# Substitutions in a nanobody against a Bacillaceae AAA family ATPase

The target is an AAA family ATPase from Bacillaceae.

Target sequence: MDNRVNIYLISGPCGVGKSTVSKEVARMIERSVLIEGDLLNEMIVRDSELSWEERLEINWNNILSLTKNFVQYDYHVVIDYVVETEIEWFIQQLSDLNVQIKYVVLRADVAKLNERLVKRGDPHLIDRSLFLLNQFESSSLHRHYLIDASDREPYEVAEEIVLTT

Starting nanobody, numbered sequentially: DVQLVESGGGLVQAGGSLRLSCAASGFTFSGYFMYWGRQAPGKGREWVSGIYDDGSTTYYASSVKGRFTISRDNAKNTLYLQMNNLKPEDTALYYCATGVPPPGQPFVIRLYWGQGTQVTVSS

This is the structural model for those sequences.
């Protein structure tokens, strides 16, 4: 039991299949937990004066706190959440722990993202999804960690994530 | 091996200037986001400034914006931090950092930090 705890941080634009892939990854890992960042964000039921930036800050601190707690009990952690500028801060906050962090950014073709969001009933998310896709593919913070989810089953993507070191 | 070696620190009076350098090796420097952090005595590590791989976009902590300038020379594999109008609260160990996958582990994001260079600002 001397292996480091693994933390899988799985990001990607809306409609890429991030939630389904993250669930498959967690299922493949013994002694794992799944942190669904969007569900944590919904814990704040009502605050009409809360800015988007404040909400994001609170939610990232909640994700960090949960992650540290489960790592303390030697659980592997899978995190399903969109990562924009927070990756360096997040890694720095964990730097004193004996953990290995795997960062994965799912991407898919524009046509596929459109198709999935329309079928899901979320066409209003298309502009945000394409904006994020462009940021992930161009930014030096993210582009080295891309995995293509176009025309692949979620379990195939999850296997690549788990088996690729 | 990723290696980051900082230099240019020292003792300076308040209002003075210093230029820090970070020599990088062991990875493709021109392909990665780079940043400076600092750690003051008795405090946690603080992110200071970051720069995109091509130098096109820079970021600054609010405490240093307008006084510090980050830059890079990709031909020399060197990251810089020009620090002007230094204040006693800028006293810290300054280190450069990057996140780079270790060899053979393409999705592992590992932060690499230099040993740091001490900056001491006297009043």
């Amino acid at each position: 039991m001397d292996n480091r705890v693994n933390i899988y941080l799985i990001s990607g634009p809306c409609g890429v299949g991030k939630s389904t892939v993250s669930k498959e990854v967690a299922r493949m890992i013994e002694r794992s937990v799944l942190i669904e960042g969007d569900l944590l964000n919904e814990m704040i039921v009502r605050d009409s004066e809360l800015s988007w930036e404040e909400r994001l800050e609170i939610n990232w601190n909640n994700i960090l706190s949960l992650t540290k707690n489960f790592v303390q009990y030697d659980y592997h952690v899978v995190i399903d959440y969109v990562v924009e500028t927070e990756i360096e801060w997040f890694i720095q906050q964990l730097s004193d722990l004996n953990v290995q962090i795997k960062y994965v950014v799912l991407r898919a073709d524009v046509a596929k993202l459109n198709e999935r969001l329309v079928k899901r009933g979320d066409p209003h998310l298309i502009d945000r999804s394409l904006f994020l896709l462009n940021q992930f593919e161009s930014s030096s913070l993210h582009r080295h960690y891309l995995i293509d989810a176009s025309d692949r089953e979620p379990y195939e993507v999850a296997e690549e994530i788990v088996l690729t070191t | 091996d990723v290696q980051l070696v900082e230099s240019g620190g020292g003792l300076v009076q308040a209002g003075g200037s210093l230029r820090l350098s970070c020599a990088a090796s062991g990875f493709t420097f021109s392909g990665y986001f780079m940043y400076w952090g600092r750690q003051a005595p008795g405090k946690g590590r603080e992110w200071v400034s970051g720069i995109y791989d091509d130098g096109s976009t820079t970021y600054y902590a609010s405490s240093v914006k307008g006084r510090f300038t980050i830059s890079r020379d990709n031909a020399k594999n060197t990251l810089y931090l020009q620090m002007n109008n230094l204040k006693p609260e800028d006293t810290a160990l300054y280190y450069c950092a990057t996140g780079v996958p270790p060899p053979g582990q393409p999705f592992v994001i590992r932060l690499y930090w230099g040993q740091g260079t001490q900056v001491t600002v006297s009043s």

All structures, and all verdicts on whether binding strengthens, weakens or holds, are computed rather than measured.

## Glutamate at 31 and leucine at 107

With glutamate in place of Gly31 in CDR1 and leucine in place of Phe107 in CDR3, the binder outperforms the starting design in silico. Glu31 keeps the backbone hydrogen bonds to target Arg143 and His144 and adds a salt bridge to Arg143. Leu107 retains the backbone pairing with target Tyr103 and the packing against Val104, Ile147 and Thr164, but gives up Tyr145. Binder Val108 also loses target Lys102. Either substitution could explain the gain, and both enter the baseline, the best design so far.

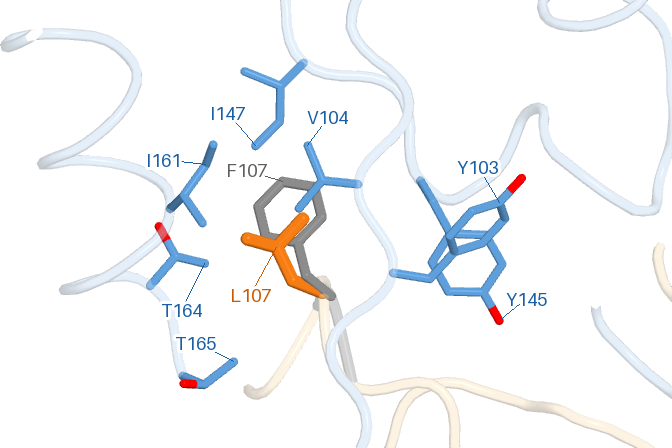
Leucine (orange) in place of Phe107 (gray), with target residues including Tyr103, Val104 and Ile147 in blue. These views use one predicted model apiece and draw its polar contacts as dashes; the description keeps to bonds found in a majority of the models.

## Glutamate at 111

Glutamate in place of Leu111 in CDR3 is predicted to be neutral. Both side chains rest against target Ile91 and Gln92, suggesting that glutamate's methylene groups can stand in for leucine here. The baseline keeps Leu111.

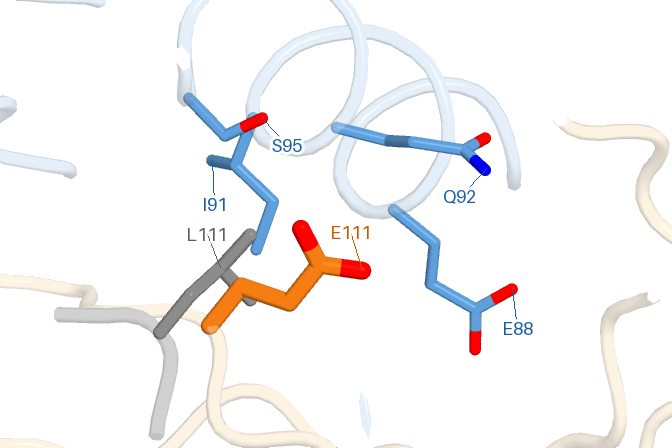
Glutamate in place of Leu111, with target Ile91 and Gln92.

## Phenylalanine at 52 and tyrosine at 53

In CDR2, phenylalanine in place of Tyr52 together with tyrosine in place of Asp53 is expected to hurt. Phe52 still meets target Leu141 and adds Thr85. Tyr53, however, only grazes target Ser140, whereas aspartate hydrogen-bonds to it and forms a salt bridge with Arg143. Losing these polar interactions probably outweighs the added packing, and neither substitution is kept.

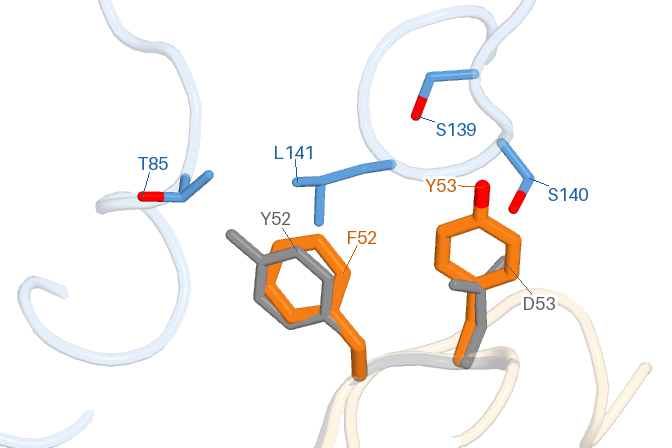
Phenylalanine and tyrosine in place of Tyr52 and Asp53, the old binder superposed on the new pose, with target Thr85, Ser140 and Leu141.

## Leucine at 99

Leucine in place of Gly99 in CDR3 is predicted to be beneficial and joins the baseline. Glycine hardly reaches target Glu88 and Tyr145, while leucine packs against Glu88 and Ile91. The nonpolar side chain seems to fill vacant space beside this target helix, enough to offset binder Pro101 losing target Tyr145 and binder Leu111 losing target Ile91.

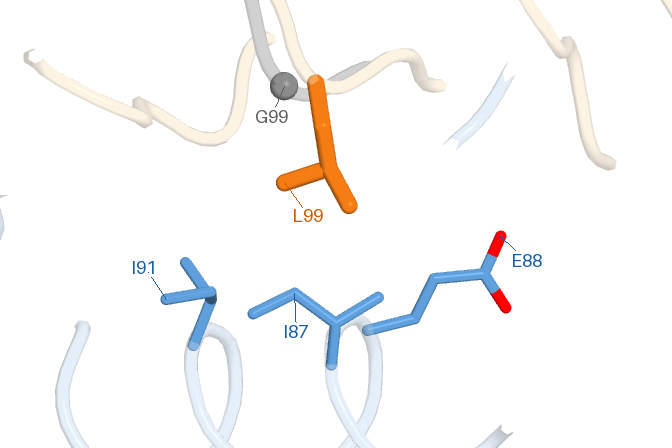
Leucine in place of Gly99, with target Ile87, Glu88 and Ile91.

## Histidine at 99

The variant with histidine in place of Leu99 underperforms in silico. Histidine keeps target Ile91 but trades Glu88 for Leu141, and binder Pro101 regains target Tyr145. A flat, polar ring may suit this largely nonpolar spot less well than an aliphatic chain. Leucine stays.

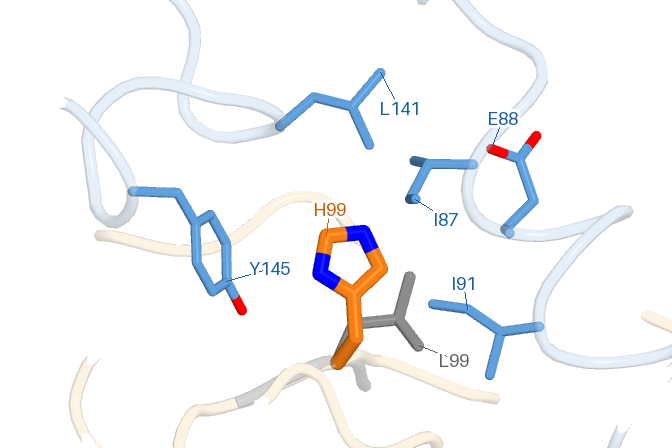
Histidine in place of Leu99, with target Glu88, Ile91 and Leu141.

## Valine at 107

Valine in place of Leu107 is predicted to be strongly deleterious and is set aside. The backbone bond to target Tyr103 survives, as does packing against Lys102, Val104 and Thr164, but the shorter side chain no longer reaches Ile147. Binder Val108 regains target Lys102 without rescuing the variant. The missing hydrophobic contact with Ile147 is a plausible cause.

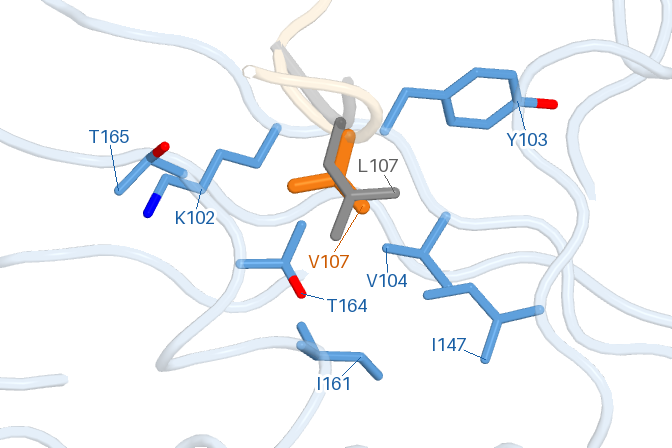
Valine in place of Leu107, with target Val104, Ile147 and Thr164.

## Isoleucine at 99 and leucine at 110

Combining isoleucine in place of Leu99 with leucine in place of Arg110, both in CDR3, is expected to hurt. Ile99 adds target Ile87 to Glu88 and Ile91. Leu110 removes a positive charge near target Arg4 but finds no lasting partner. Binder Leu111 regains target Ile91, while binder Leu107 loses target Lys102. These mostly benign shifts do not explain the decline. The baseline is unchanged.

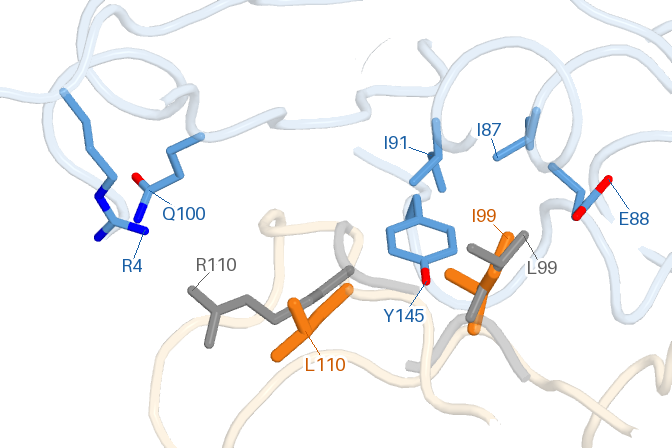
Isoleucine and leucine in place of Leu99 and Arg110, with target Arg4, Ile87, Glu88 and Ile91.

## Valine at 99

Valine in place of Leu99 matches the baseline in silico. It keeps target Ile91 and exchanges Glu88 for Ile87. Meanwhile binder Leu111 picks up target Ile91 and binder Ile109 loses target Ile87. The hydrophobic packing appears to redistribute around a smaller aliphatic residue with no net gain, and Leu99 remains.

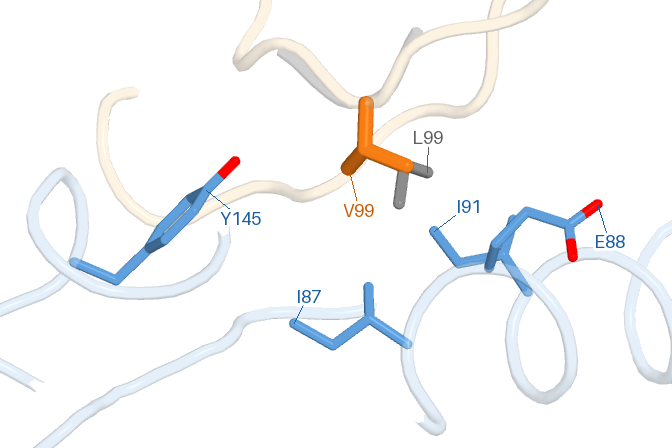
Valine in place of Leu99, with target Ile87, Glu88 and Ile91.

## Tyrosine at 107

Tyrosine in place of Leu107 is expected neither to help nor to hurt. It preserves the backbone bond to target Tyr103 and the contacts with Val104, Ile147 and Thr164, loses Lys102, and hydrogen-bonds to Glu160. Tyrosine and leucine both reach Ile147 where valine cannot, supporting the idea that reach matters here. The baseline retains leucine.

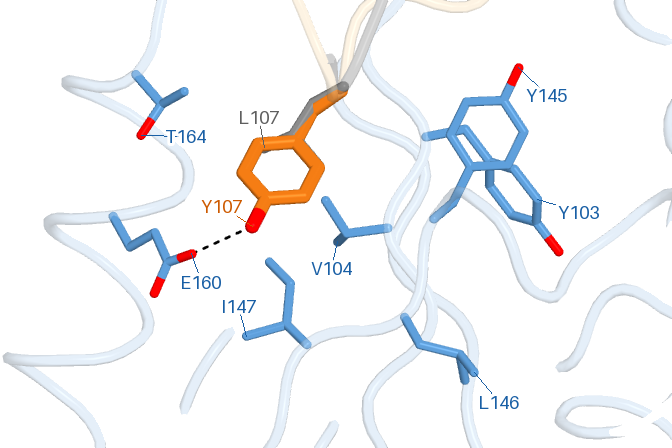
Tyrosine in place of Leu107, with target Val104, Ile147 and Glu160.

## Alanine at 32 and tyrosine at 110

A variant carrying alanine in place of Tyr32 in CDR1 and tyrosine in place of Arg110 underperforms in silico. The Tyr32 ring lies against target His144, whereas alanine merely brushes Ser140. Tyr110 removes the like charge near target Arg4 but makes no stable contact, and binder Leu107 loses target Lys102. Uncovering His144 may be costly, though position 110 could also contribute. Both substitutions are dropped.

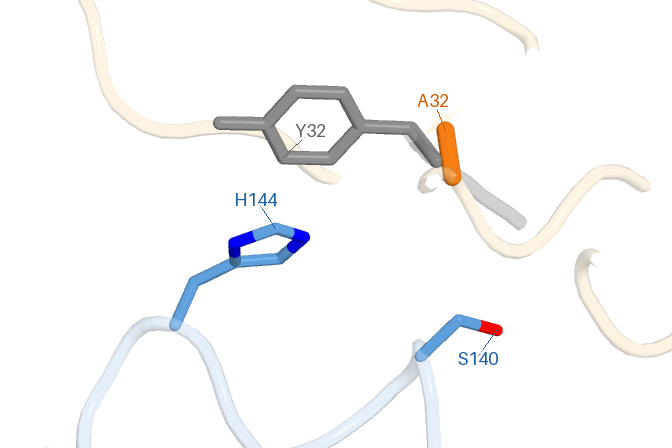
Alanine in place of Tyr32, with target Ser140 and His144.

## Asparagine at 52

Asparagine in place of Tyr52 is expected to help and is carried forward. In the baseline it replaces, tyrosine only skims target Ser139 and Ser140, and asparagine likewise just skims Ser140. A small polar residue may sit more easily beside this loop, but the contacts offer no clear explanation.

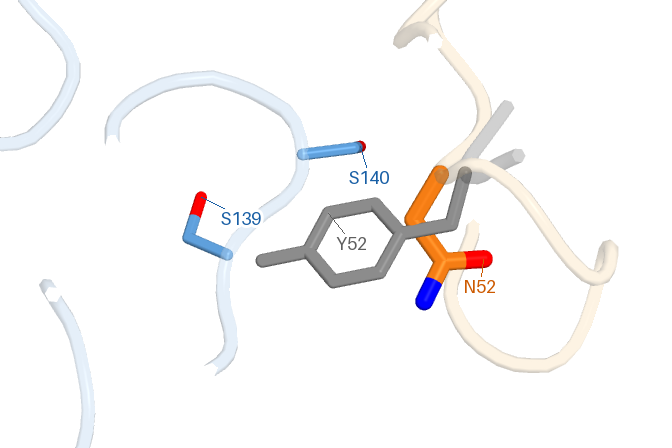
Asparagine in place of Tyr52, with target Ser139 and Ser140.

## Asparagine at 105 and tryptophan at 106

Asparagine in place of Gln105 and tryptophan in place of Pro106, both in CDR3, are together predicted to be deleterious. Asn105 stays against target Thr165 and adds a hydrogen bond to its backbone. Trp106 keeps target Thr164 and extends to Tyr145 and Ile147, while binder Leu107 trades target Lys102 for Ile161. The richer contacts do not account for the result, which might reflect losing proline's restraint on the loop. Neither is adopted.

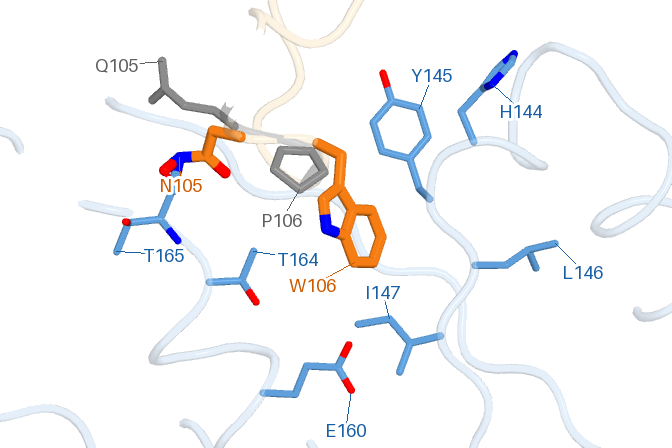
Asparagine and tryptophan in place of Gln105 and Pro106, with target Tyr145, Ile147, Thr164 and Thr165.

## Histidine at 32 and arginine at 53

With histidine in place of Tyr32 and arginine in place of Asp53, the binder underperforms by a wide margin in silico. His32 loses the packing against target His144. Arg53 still meets target Ser140 but puts a positive charge beside Arg143, aspartate's salt-bridge partner.

Binder Glu31 also loses its backbone bonds to target Arg143 and His144, and binder Phe33 leaves target Ser140. New contacts from binder Leu107 to target Ile161 and binder Val108 to target Tyr145 do not compensate. Repulsion plausibly loosens this side of the interface, although His32 may share the blame. The baseline stands.

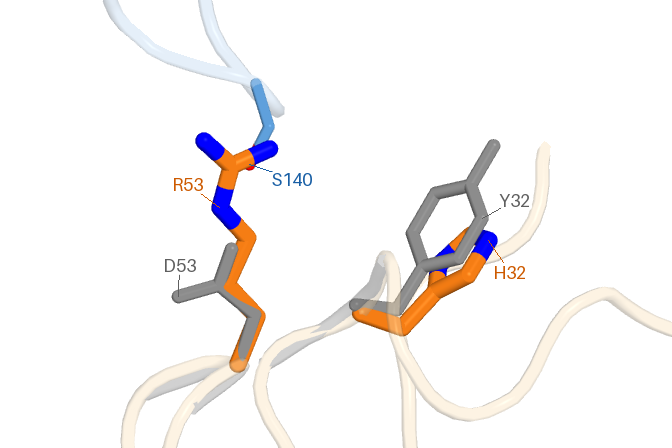
Histidine and arginine in place of Tyr32 and Asp53, the old binder superposed on the new pose, with target Ser140.

## Histidine at 32 and tryptophan at 109

Histidine in place of Tyr32, now paired with tryptophan in place of Ile109 in CDR3, is expected to hurt severely. The binder cannot be placed reliably on the target, so its new contacts are unknown. In the baseline, Tyr32 covers target His144, and Ile109 nestles among target Ile87, Ile91, Ile101, Tyr103 and Tyr145 while pairing its backbone with Ile101. Tryptophan may be too large for that pocket, but its effect is not isolated. The pair is discarded.

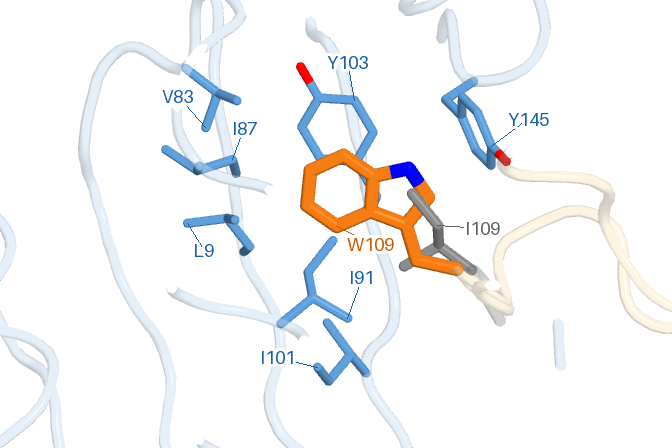
Tryptophan in place of Ile109, with target Ile87, Ile91, Ile101, Tyr103 and Tyr145.

## Arginine at 106

The prediction for arginine in place of Pro106 is neutral. Arginine keeps the contact with target Thr164, forms a salt bridge with Glu160, and hydrogen-bonds to the backbones of Leu146 and Thr165. Binder Leu107, however, loses target Val104. That loss, with the cost of ordering and desolvating a flexible charged side chain, may cancel the new bonds. Proline stays.

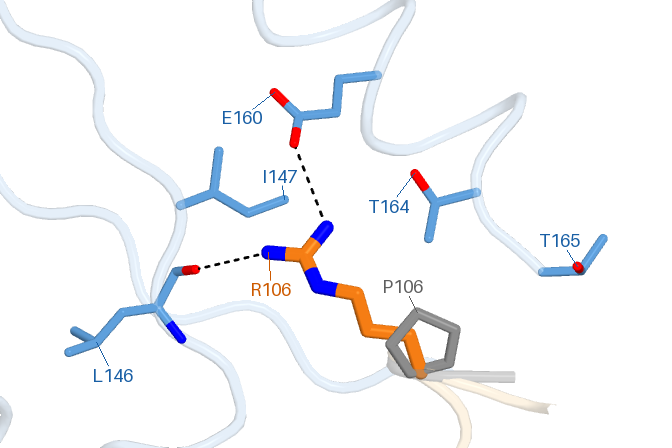
Arginine in place of Pro106, with target Leu146, Glu160 and Thr165.

## Tryptophan at 108 and 109

Tryptophan in place of both Val108 and Ile109 is predicted to be highly deleterious. Baseline Val108 leans on target Gln100, next to the pocket that holds binder Ile109, but the variant yields no trustworthy arrangement to compare. Both variants containing Trp109 behave this way, which points to overcrowding without proving it, since each carries another substitution. Valine and isoleucine remain.

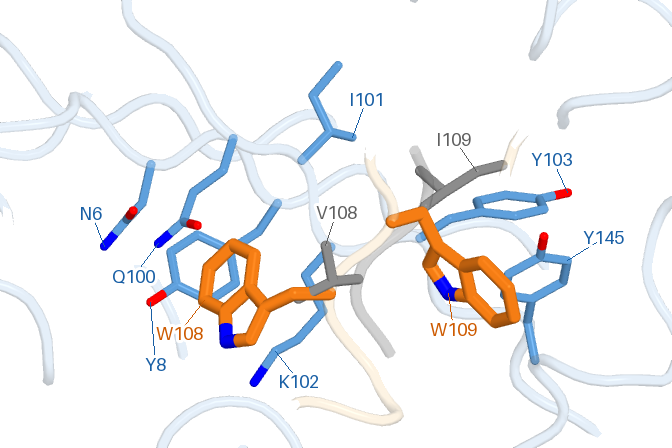
Tryptophans in place of Val108 and Ile109, with target Gln100, Ile101, Lys102 and Tyr103.

## Arginine at 32 and 33

Arginine in place of both Tyr32 and Phe33 in CDR1 outperforms the baseline in silico, and the pair is kept. Arg32 preserves the packing against target His144. Arg33, like phenylalanine, lies against target Ser140 and Leu141 and hydrogen-bonds to Ser140, but it adds a hydrogen bond to Ser139 and a salt bridge with Glu88. Binder framework residue Arg45 gains a backbone hydrogen bond with target Gln92. Arginine's long stem can maintain packing while its charged tip reaches polar partners, a likely benefit at 33, though neither substitution is tested alone.

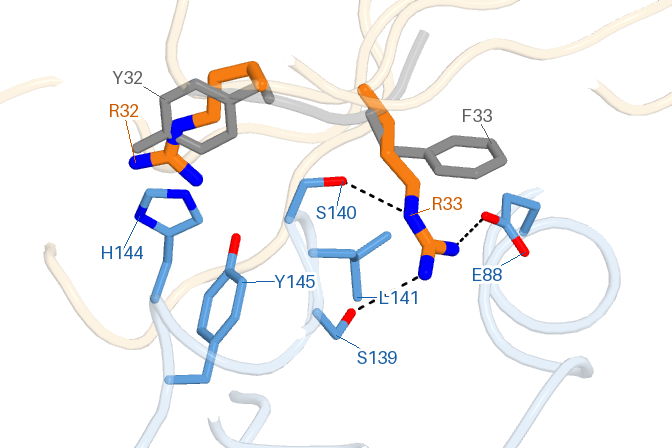
Arginines in place of Tyr32 and Phe33, with target Glu88, Ser139, Ser140, Leu141 and His144.

## Lysine at 35

Lysine in place of Tyr35 in CDR1 is expected to hurt greatly. Tyrosine both packs against target Glu88 and hydrogen-bonds to it, whereas lysine scarcely engages it despite the opposite charge. Binder Arg33 also loses its packing against target Ser140, binder Arg45 its bond to target Gln92, and binder Trp47 its contact with Glu88. The rigid ring probably positions the hydroxyl and supports neighboring residues in a way flexible lysine cannot. Tyr35 is retained.

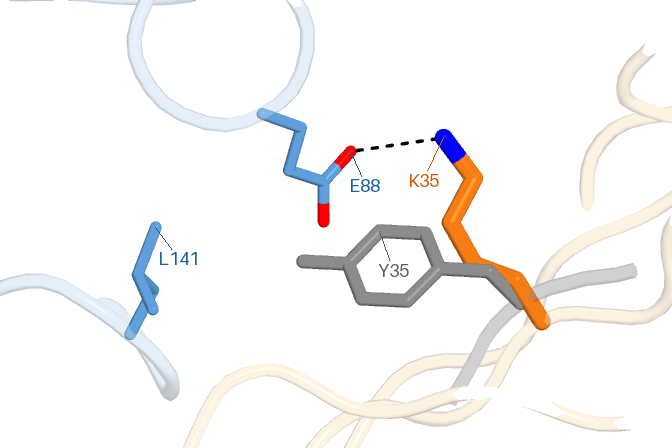
Lysine in place of Tyr35, with target Glu88 and Leu141.

## The resulting design

The best design has glutamate in place of Gly31, arginine in place of Tyr32 and Phe33, asparagine in place of Tyr52, and leucine in place of Gly99 and Phe107. It far outperforms the starting nanobody in silico, and its interface is predicted with confidence.

Final sequence: DVQLVESGGGLVQAGGSLRLSCAASGFTFSERRMYWGRQAPGKGREWVSGINDDGSTTYYASSVKGRFTISRDNAKNTLYLQMNNLKPEDTALYYCATLVPPPGQPLVIRLYWGQGTQVTVSS

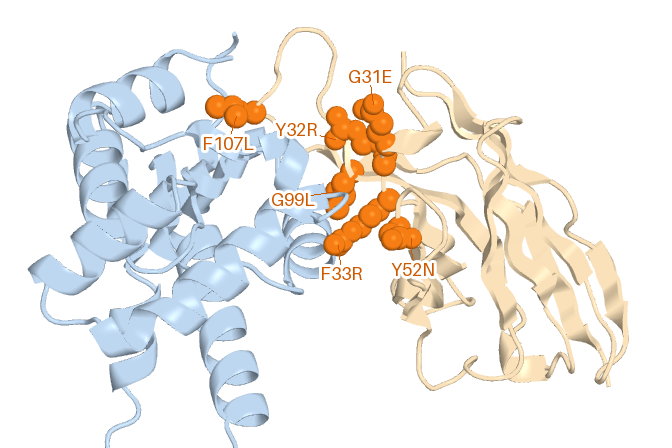
The final complex, with the target pale blue, the binder pale orange and the side chains that differ from the start as orange spheres.

## What this target wants from a binder

The predictions favor a CDR3 whose backbone pairs with the target strand at Ile101 and Tyr103, anchored by well-sized hydrophobic side chains. Binder Ile109 fills the pocket between that strand and the neighboring helices. Position 107 suits leucine or tyrosine, both long enough to reach target Ile147, and position 99 suits leucine or valine against target Ile91.

In CDR1 and CDR2, they favor well-placed polar groups: binder Arg33 and Tyr35 toward target Glu88, and binder Asp53 toward target Arg143. Position 32 appears to need a side chain that covers target His144, as tyrosine and arginine do, and asparagine is preferred to tyrosine at 52. Binder Glu31 holds target Arg143 and His144 through backbone hydrogen bonds, although its earlier salt bridge is absent from the final model.

The clearest substitutions to avoid are lysine at 35, valine at 107 and, less severely, histidine at 99. Paired substitutions also argue against tryptophan at 109 and against replacing Asp53. Neither variant that removes binder Arg110 is predicted to help, despite its proximity to target Arg4, and extra polar bonds from positions 106 or 107 bring no computed advantage.